# Reshaping a nanobody against a HicA family toxin

The target is a type II toxin-antitoxin system HicA family toxin from Paenibacillus.

Target sequence: MAACDPWKYTNVTGEVFRTLRSLAQKEGFHIPNAPSGEFSIRKGGMSLNFHYSWNQNNGGLTITCLKKPSLIGCPMVKGIADQILRQSGGRPA

Starting nanobody, numbered sequentially along the chain: QVQLVESGGGLVQAEGSLRLSCLVSGDIGILDIMGWYRQAPGKQREFVARIFFGGLTEYADSVRGRFTISKDNSKKTLYLQMGSLQPEDTAVYYCRLDSVRPYWGQGTQVTVSS

Modelled complex:
């Protein structure tokens, strides 16, 4: 059962996805080199888990927050996800 | 390669105010968490305040309502505004950055006289 409703992004090309994975590595977490999967972010004693599904043909990416600390609301997590996606070249739908 | 340098400590009268600064040398990640800890003589280092990615703040009960944590991303600086200071607040205050690994500053002394 997901913690938040899914978020959708556009313009996620192969180059954008590679940039997203590079930003993740720089931030200390790993996004699989695959069209879909899960990843986790752990910092300061907190843990967040996500699922993603990427349609390489049309550039659509869906991200679902599976788990988050209760202290952090879904709008805050989405705002951060939007920021990272924009830095990679994607766009919130 | 991150370094943290605290400043702004000193001697202050009870009920007085101080503002501590922590200058970050190096890159601050989007998901990095920044905070303040303190250690009084003979005691373990204790949490004071932290600011999470997204701007959410958390305070120790002993300082809630008296201290305010903030940051200025353009200056790469974390602040702690301390008000209504009491002798029990006397300690070395340390800045902490939780990045790919934790980083600590050298500390700055705060002494509150009665």
């Amino acid at each position: 059962m997901a913690a938040c409703d899914p978020w959708k992004y556009t313009n996620v090309t192969g180059e954008v996805f590679r940039t997203l994975r590079s930003l993740a590595q720089k931030e200390g977490f790993h996004i699989p080199n695959a069209p879909s999967g899960e990843f986790s972010i752990r910092k300061g004693g907190m843990s967040l888990n996500f699922h993603y599904s990427w349609n390489q043909n049309n550039g659509g990416l869906t991200i679902t927050c599976l788990k988050k600390p209760s202290l952090i609301g879904c709008p805050m997590v989405k705002g951060i996800a939007d920021q990272i996606l924009r830095q990679s070249g994607g766009r919130p739908a | 390669q991150v370094q943290l340098v605290e400043s702004g400590g000193g001697l202050v009268q009870a009920e007085g105010s101080l503002r501590l600064s922590c200058l970050v040398s190096g890159d601050i990640g989007i998901l990095d968490i920044m905070g303040w800890y303190r250690q009084a003589p003979g005691k373990q280092r204790e949490f004071v305040a932290r600011i999470f990615f997204g701007g959410l703040t958390e305070y120790a009960d002993s300082v809630r309502g008296r201290f305010t944590i903030s940051k200025d991303n353009s200056k790469k600086t974390l602040y702690l505004q301390m008000g209504s200071l009491q002798p029990e607040d006397t300690a070395v205050y340390y800045c902490r950055l939780d990045s790919v690994r934790p980083y600590w500053g050298q500390g700055t002394q705060v002494t509150v006289s009665s």

Every structure and outcome here comes from computational prediction, with nothing measured in an assay.

## CDR1 and CDR3 around target E27 and K43

With the starting nanobody as the template, what does L31P do in CDR1?

Prediction: The mutation is strongly damaging. Binder L31 rests against target E27, F29, I41 and K43, and its backbone hydrogen-bonds to E27. The proline variant cannot be placed reliably on the target. Proline restricts the backbone and lacks an amide hydrogen, either of which could upset this loop.

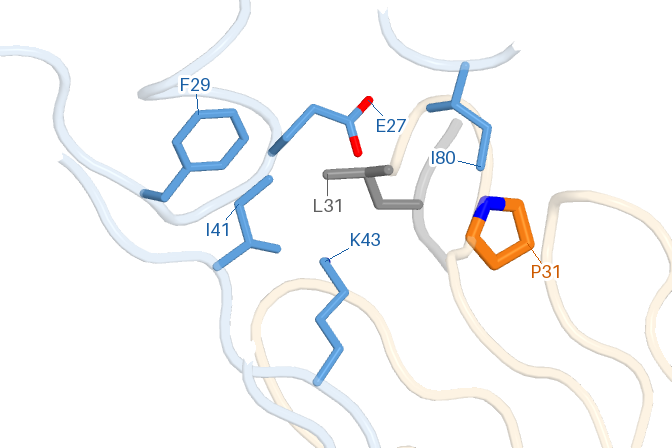
L31P laid onto the template's pose, with the old side chain in gray, the new one in orange, and target residues including E27, F29 and K43 in blue. In every panel, a dashed line is a polar contact in that particular model; the text follows the consensus of the predictions, so the two can differ.

How does L31N fare at the same position?

Prediction: It too is strongly damaging, and no dependable binding pose emerges. Asparagine keeps an ordinary backbone, but its amide presumably fails to make up for leucine's packing against target F29 and I41.

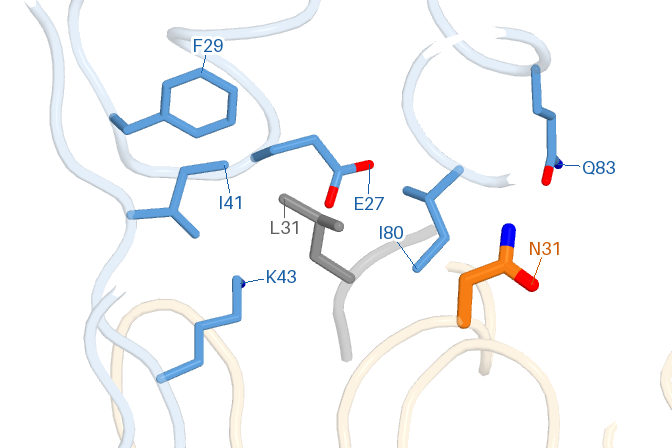
L31N laid onto the template's pose, near target E27, F29, I41 and K43.

What happens with S99D in CDR3?

Prediction: This step is severely damaging. Binder S99 has a backbone hydrogen bond with target K43, and although an aspartate might seem a natural partner for lysine, the variant has no convincing placement. That leaves no new contacts to explain the loss.

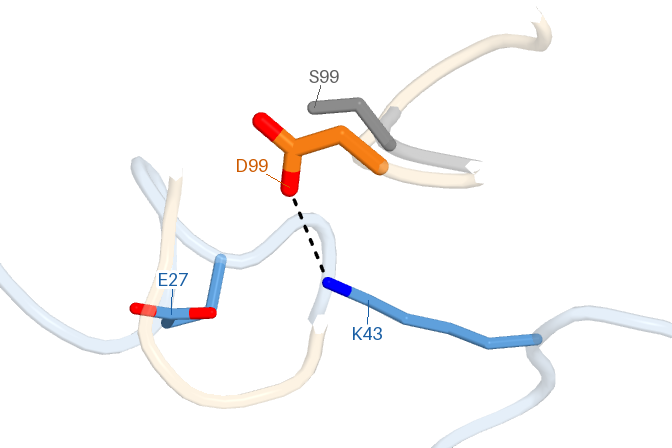
S99D beside target E27 and K43.

## CDR1, CDR2 and the surface around target M46

What comes of combining L31E/F53V/G54N?

Prediction: The combination is strongly damaging and leaves the pose uncertain. It puts a negative charge near target E27, shrinks the binder ring that covers target M46, I72 and I80, and adds a side chain where glycine grazes target M76 and I80. Any of these could contribute.

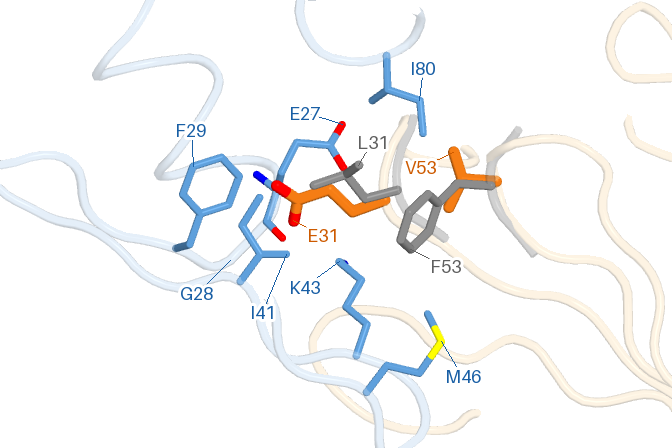
L31E and F53V laid onto the template's pose, near target E27, K43, M46 and I80.

What does F52L change in CDR2?

Prediction: F52L is advantageous and joins the template. Binder F52 touches target M46 and L71, whereas leucine keeps only M46, and the neighboring binder F53 gains a contact with target L48. The smaller hydrophobic side chain may let the loop settle more comfortably on this nonpolar patch.

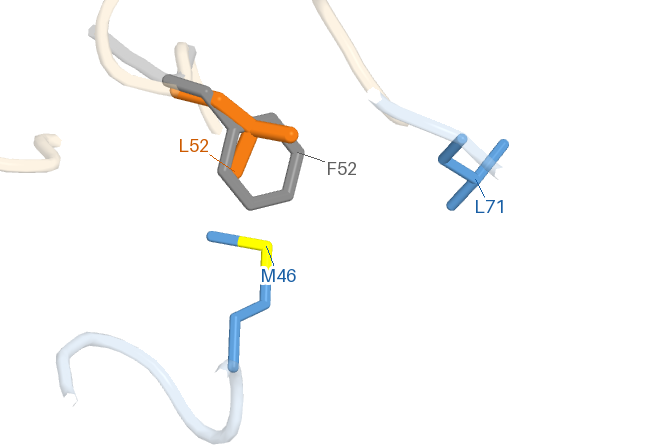
F52L with target M46 and L71.

Back in CDR1, what about L31T?

Prediction: Threonine is advantageous, so the template now carries L31T/F52L. Binder T31 gives up leucine's packing against target F29 and I41, but keeps the backbone bond to target E27 and adds hydrogen bonds to both E27 and K43. Binder I33 also picks up target M46, and binder D98 picks up target G44.

Asparagine is polar too, so polarity alone is not the explanation. Threonine's hydroxyl, held close to the backbone, probably has the geometry to reach both charged partners.

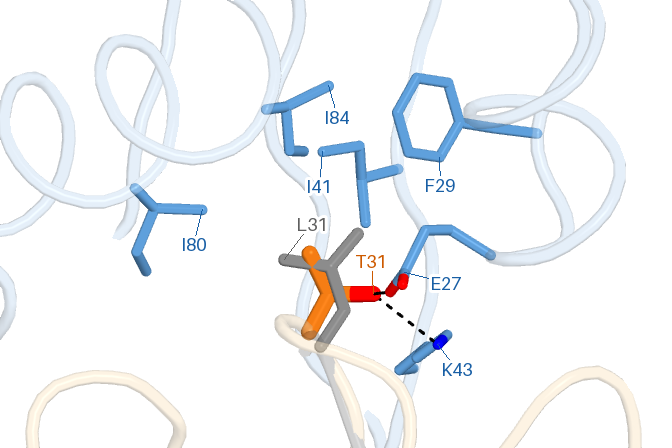
L31T among target E27, F29, I41 and K43.

How does the template respond to D32W/F53L/S99Q?

Prediction: These mutations are severely damaging together, with no reliable pose. Binder D32 sits near the like-charged target E27 but forms a salt bridge with target K43, which tryptophan cannot supply. Binder F53 also loses its ring, and binder S99 grows longer beside K43, so the cause cannot be isolated.

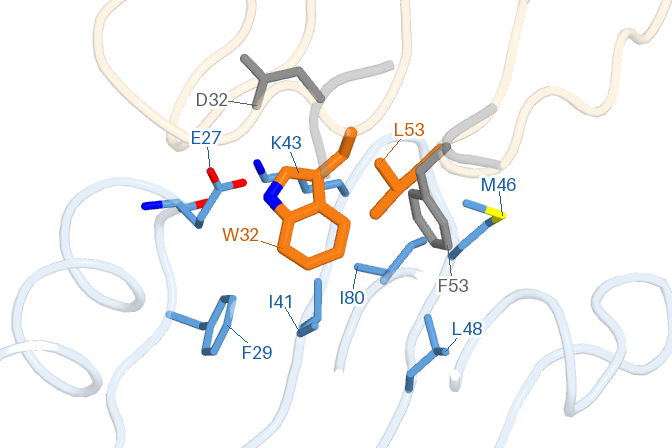
D32W and F53L laid onto the template's pose, near target E27, K43, M46 and L48.

Does T57V in CDR2 make a difference?

Prediction: It is tolerated, with essentially no change, and the template keeps T57. Neither threonine nor the similarly shaped valine makes a lasting contact with the target, which probably explains the indifference.

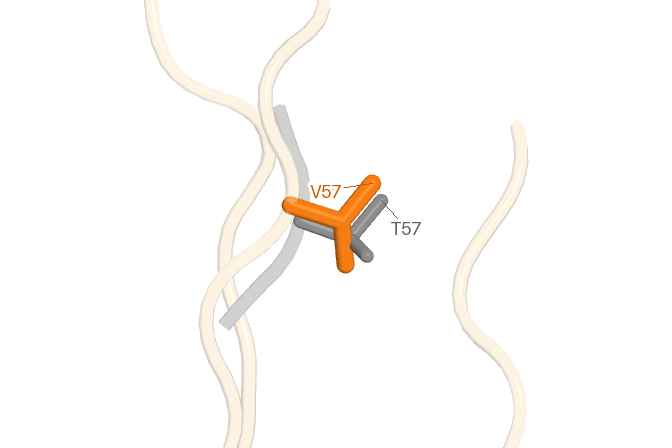
T57V, with no target residue close enough to be drawn.

## Along the target's K43 to M46 segment

What is the effect of I33Y in CDR1?

Prediction: I33Y is damaging. Binder I33 lies against target K43 and M46. Tyrosine keeps both, adds target G44, and hydrogen-bonds to the backbone of K43 and G44, while binder T31 gains target I41. However, binder R50 loses its own bond to the G44 backbone. The cost of fitting in the large ring may outweigh its new contacts.

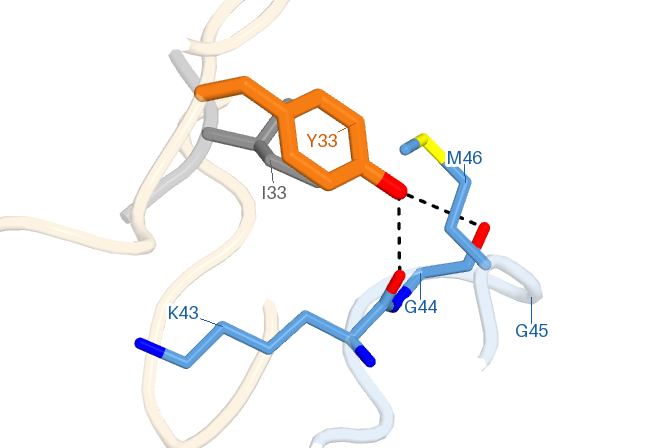
I33Y alongside target K43, G44, G45 and M46.

How does S99D behave on the L31T/F52L template?

Prediction: Once again it is strongly damaging. Binder S99 only brushes target K43 here, while aspartate forms a salt bridge with it and the pose shifts. Since that lysine already engages binder T31 and D32, another partner may pull the nanobody out of a better arrangement.

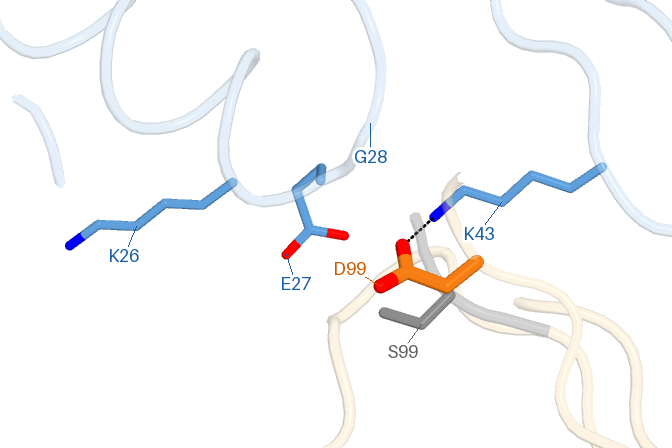
S99D near target K26, E27, G28 and K43.

What follows from T31I/G54D/S99M?

Prediction: The set is severely damaging, and its placement on the target is unresolved. Isoleucine is branched like binder T31 but lacks the hydroxyl for bonding to target E27 and K43. The step also brings a charge near target M76 and I80 and a longer side chain near K43, so the blame may be shared.

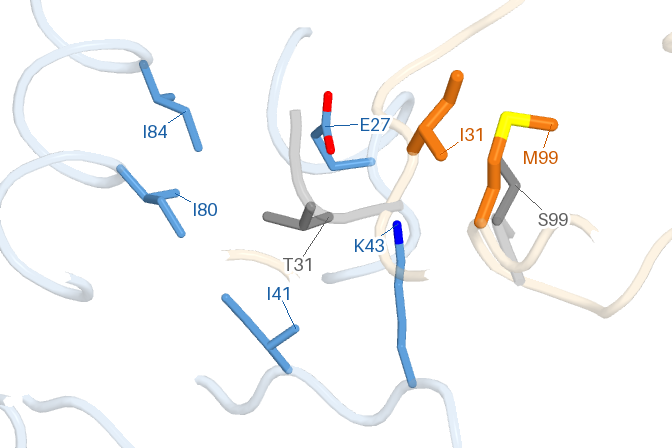
T31I and S99M laid onto the template's pose, near target E27, I41, K43 and I80.

And if binder position 33 takes the mutation I33M?

Prediction: Methionine is tolerated, leaving the design about level, and I33 stays. Both side chains lean on target K43 and M46. A flexible nonpolar chain seems to fill the same role without the rearrangement that accompanies tyrosine.

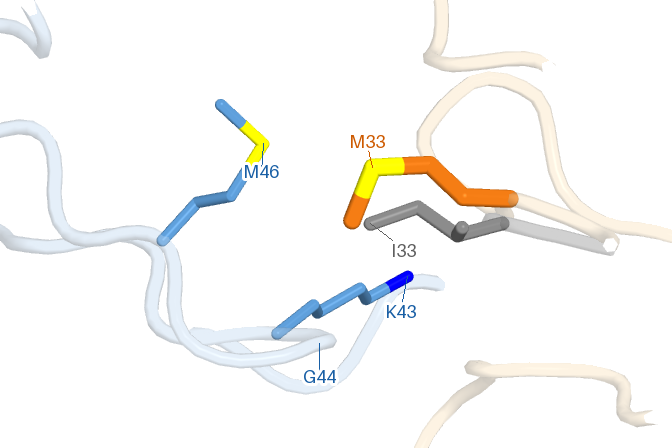
I33M with target K43, G44 and M46.

## The binder loops and the target's helices

What does R50Y/L52I/L56A do to CDR2?

Prediction: The combination is advantageous, and all three mutations enter the template. The pose shifts. Binder R50 bonds to the backbone of target G44, whereas Y50 lies against target L71, I72 and M76. Binder position 52 moves from target M46 to M76, G79 and I80, and position 56 trades its packing against target L71 for a glancing touch on P75 and M76.

CDR1 feels the shift too. Binder I30 gains packing with target L23, E27 and Q87, while binder T31 and I33 stop packing against target K43, and I33 leaves target M46. Better coverage of the nonpolar helical surface plausibly explains the gain, though no single mutation can take the credit.

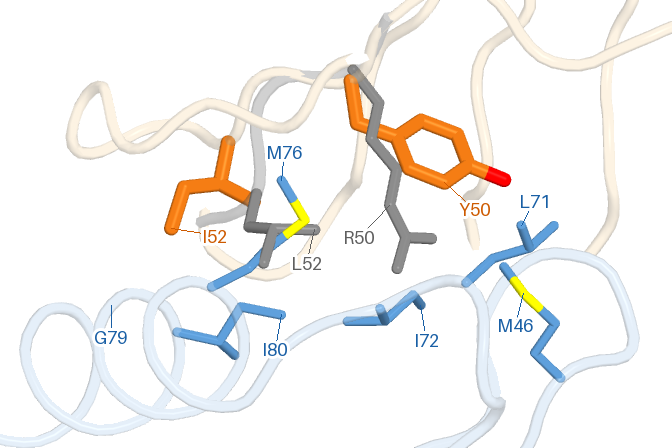
R50Y and L52I, with the old binder laid onto the new pose, near target L71, I72, M76 and I80.

In this pose, what does I30T do?

Prediction: It is strongly damaging. Binder I30 nestles among target L23, E27, Q83 and Q87. Threonine retains the backbone bond to E27 and adds hydrogen bonds to E27 and Q87, but packs against Q87 alone. Nonpolar bulk appears to be worth more here than extra hydrogen bonds, even though threonine suits the position next door.

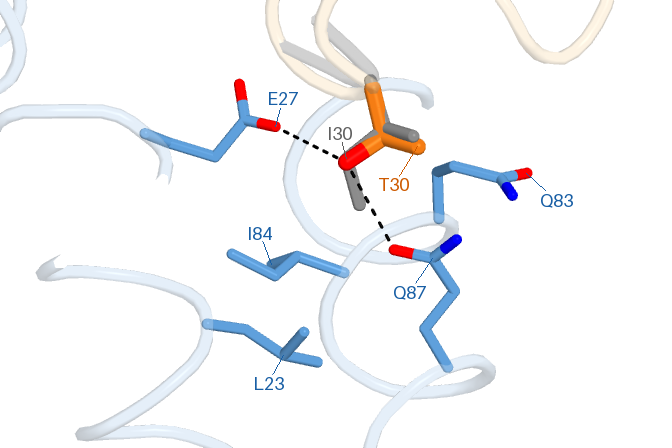
I30T among target L23, E27, Q83, I84 and Q87.

How does F53L fare on its own?

Prediction: The swap is tolerated, with no appreciable change, and the template retains F53. In this pose, binder F53 contacts only target Q83, and leucine does the same, so the ring seems dispensable. That need not hold in the earlier pose, where F53 covers a hydrophobic patch.

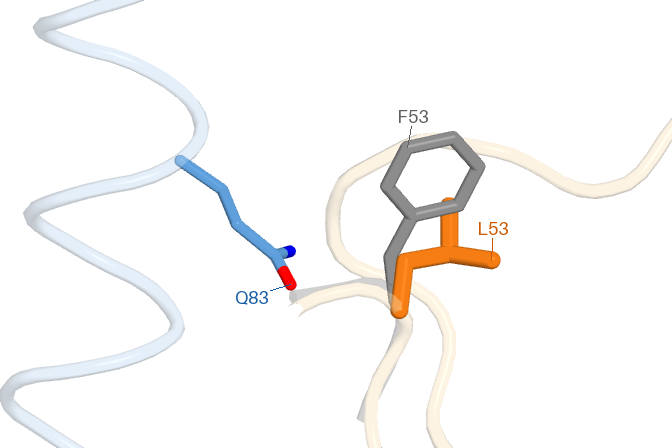
F53L next to target Q83.

What about I51R, between binder Y50 and I52?

Prediction: Arginine is damaging here. Neither residue holds a steady contact with the target, so the interface contacts do not explain the result. Position 51 usually points into a nanobody's core, where a long charged side chain could disturb the support for CDR2.

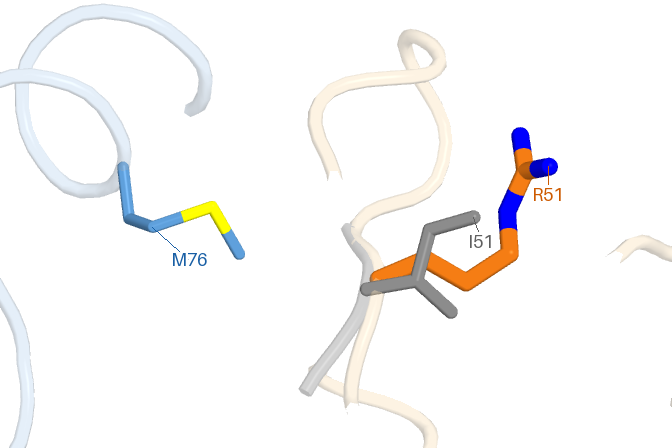
I51R with target M76 nearby.

What happens when T31L/Y50R/P102D pairs two starting residues with a CDR3 mutation?

Prediction: This step is damaging, and the template stands. The pose shifts, with binder L31 returning to target F29 and I41 at the expense of threonine's side-chain hydrogen bonds. Binder R50 bonds to the target G44 backbone again in place of tyrosine's packing, and binder D102 loses proline's contact with G44.

Elsewhere, binder I33 regains target K43 and binder I52 meets target M46 and L71. But binder I30 loses target L23 and Q87, and the salt bridge from binder D32 to target K43 breaks. This looks like a slide toward the starting arrangement, with each mutation's share unknown.

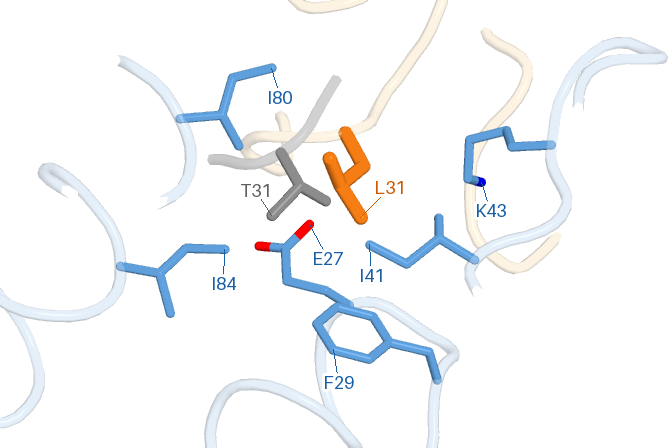
T31L near target E27, F29, I41 and K43.

## What this target wants from a binder

The best design carries L31T/R50Y/F52I/L56A. It is predicted to be far better than the starting nanobody, and its interface is modelled with confidence.

Final sequence: QVQLVESGGGLVQAEGSLRLSCLVSGDIGITDIMGWYRQAPGKQREFVAYIIFGGATEYADSVRGRFTISKDNSKKTLYLQMGSLQPEDTAVYYCRLDSVRPYWGQGTQVTVSS

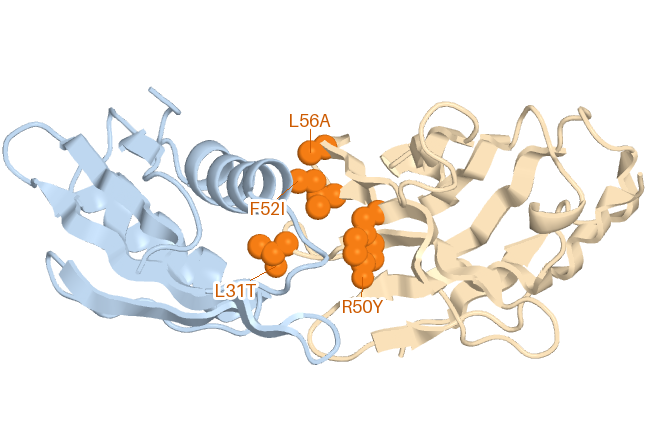
The whole final complex, with the target in pale blue, the binder in pale orange, and side chains that differ from the start as orange spheres.

Around target E27 and K43, the predictions favor a hydrophobic residue next to a small polar one. Binder I30 packs between target L23 and Q87, binder T31 hydrogen-bonds to both E27 and K43, and binder D32 adds a salt bridge to K43.

On the nonpolar surface formed by target L71, I72, M76 and I80, they favor an aromatic Y50 and an aliphatic I52 in the binder, introduced together with a small A56. Binder I33, F47 and E58 add packing there. In CDR3, binder R96, D98, S99 and P102 gather around target G44 through backbone hydrogen bonds and close packing.

The predictions leave room for the conservative binder mutations I33M, F53L and T57V, each on the template where it is tried. They argue against proline or asparagine at binder position 31, threonine at 30, tyrosine at 33, arginine at 51 and aspartate at 99. An added hydrogen bond or salt bridge is no guarantee of better predicted binding on this target, so weigh each one against the packing, bonds and pose it displaces.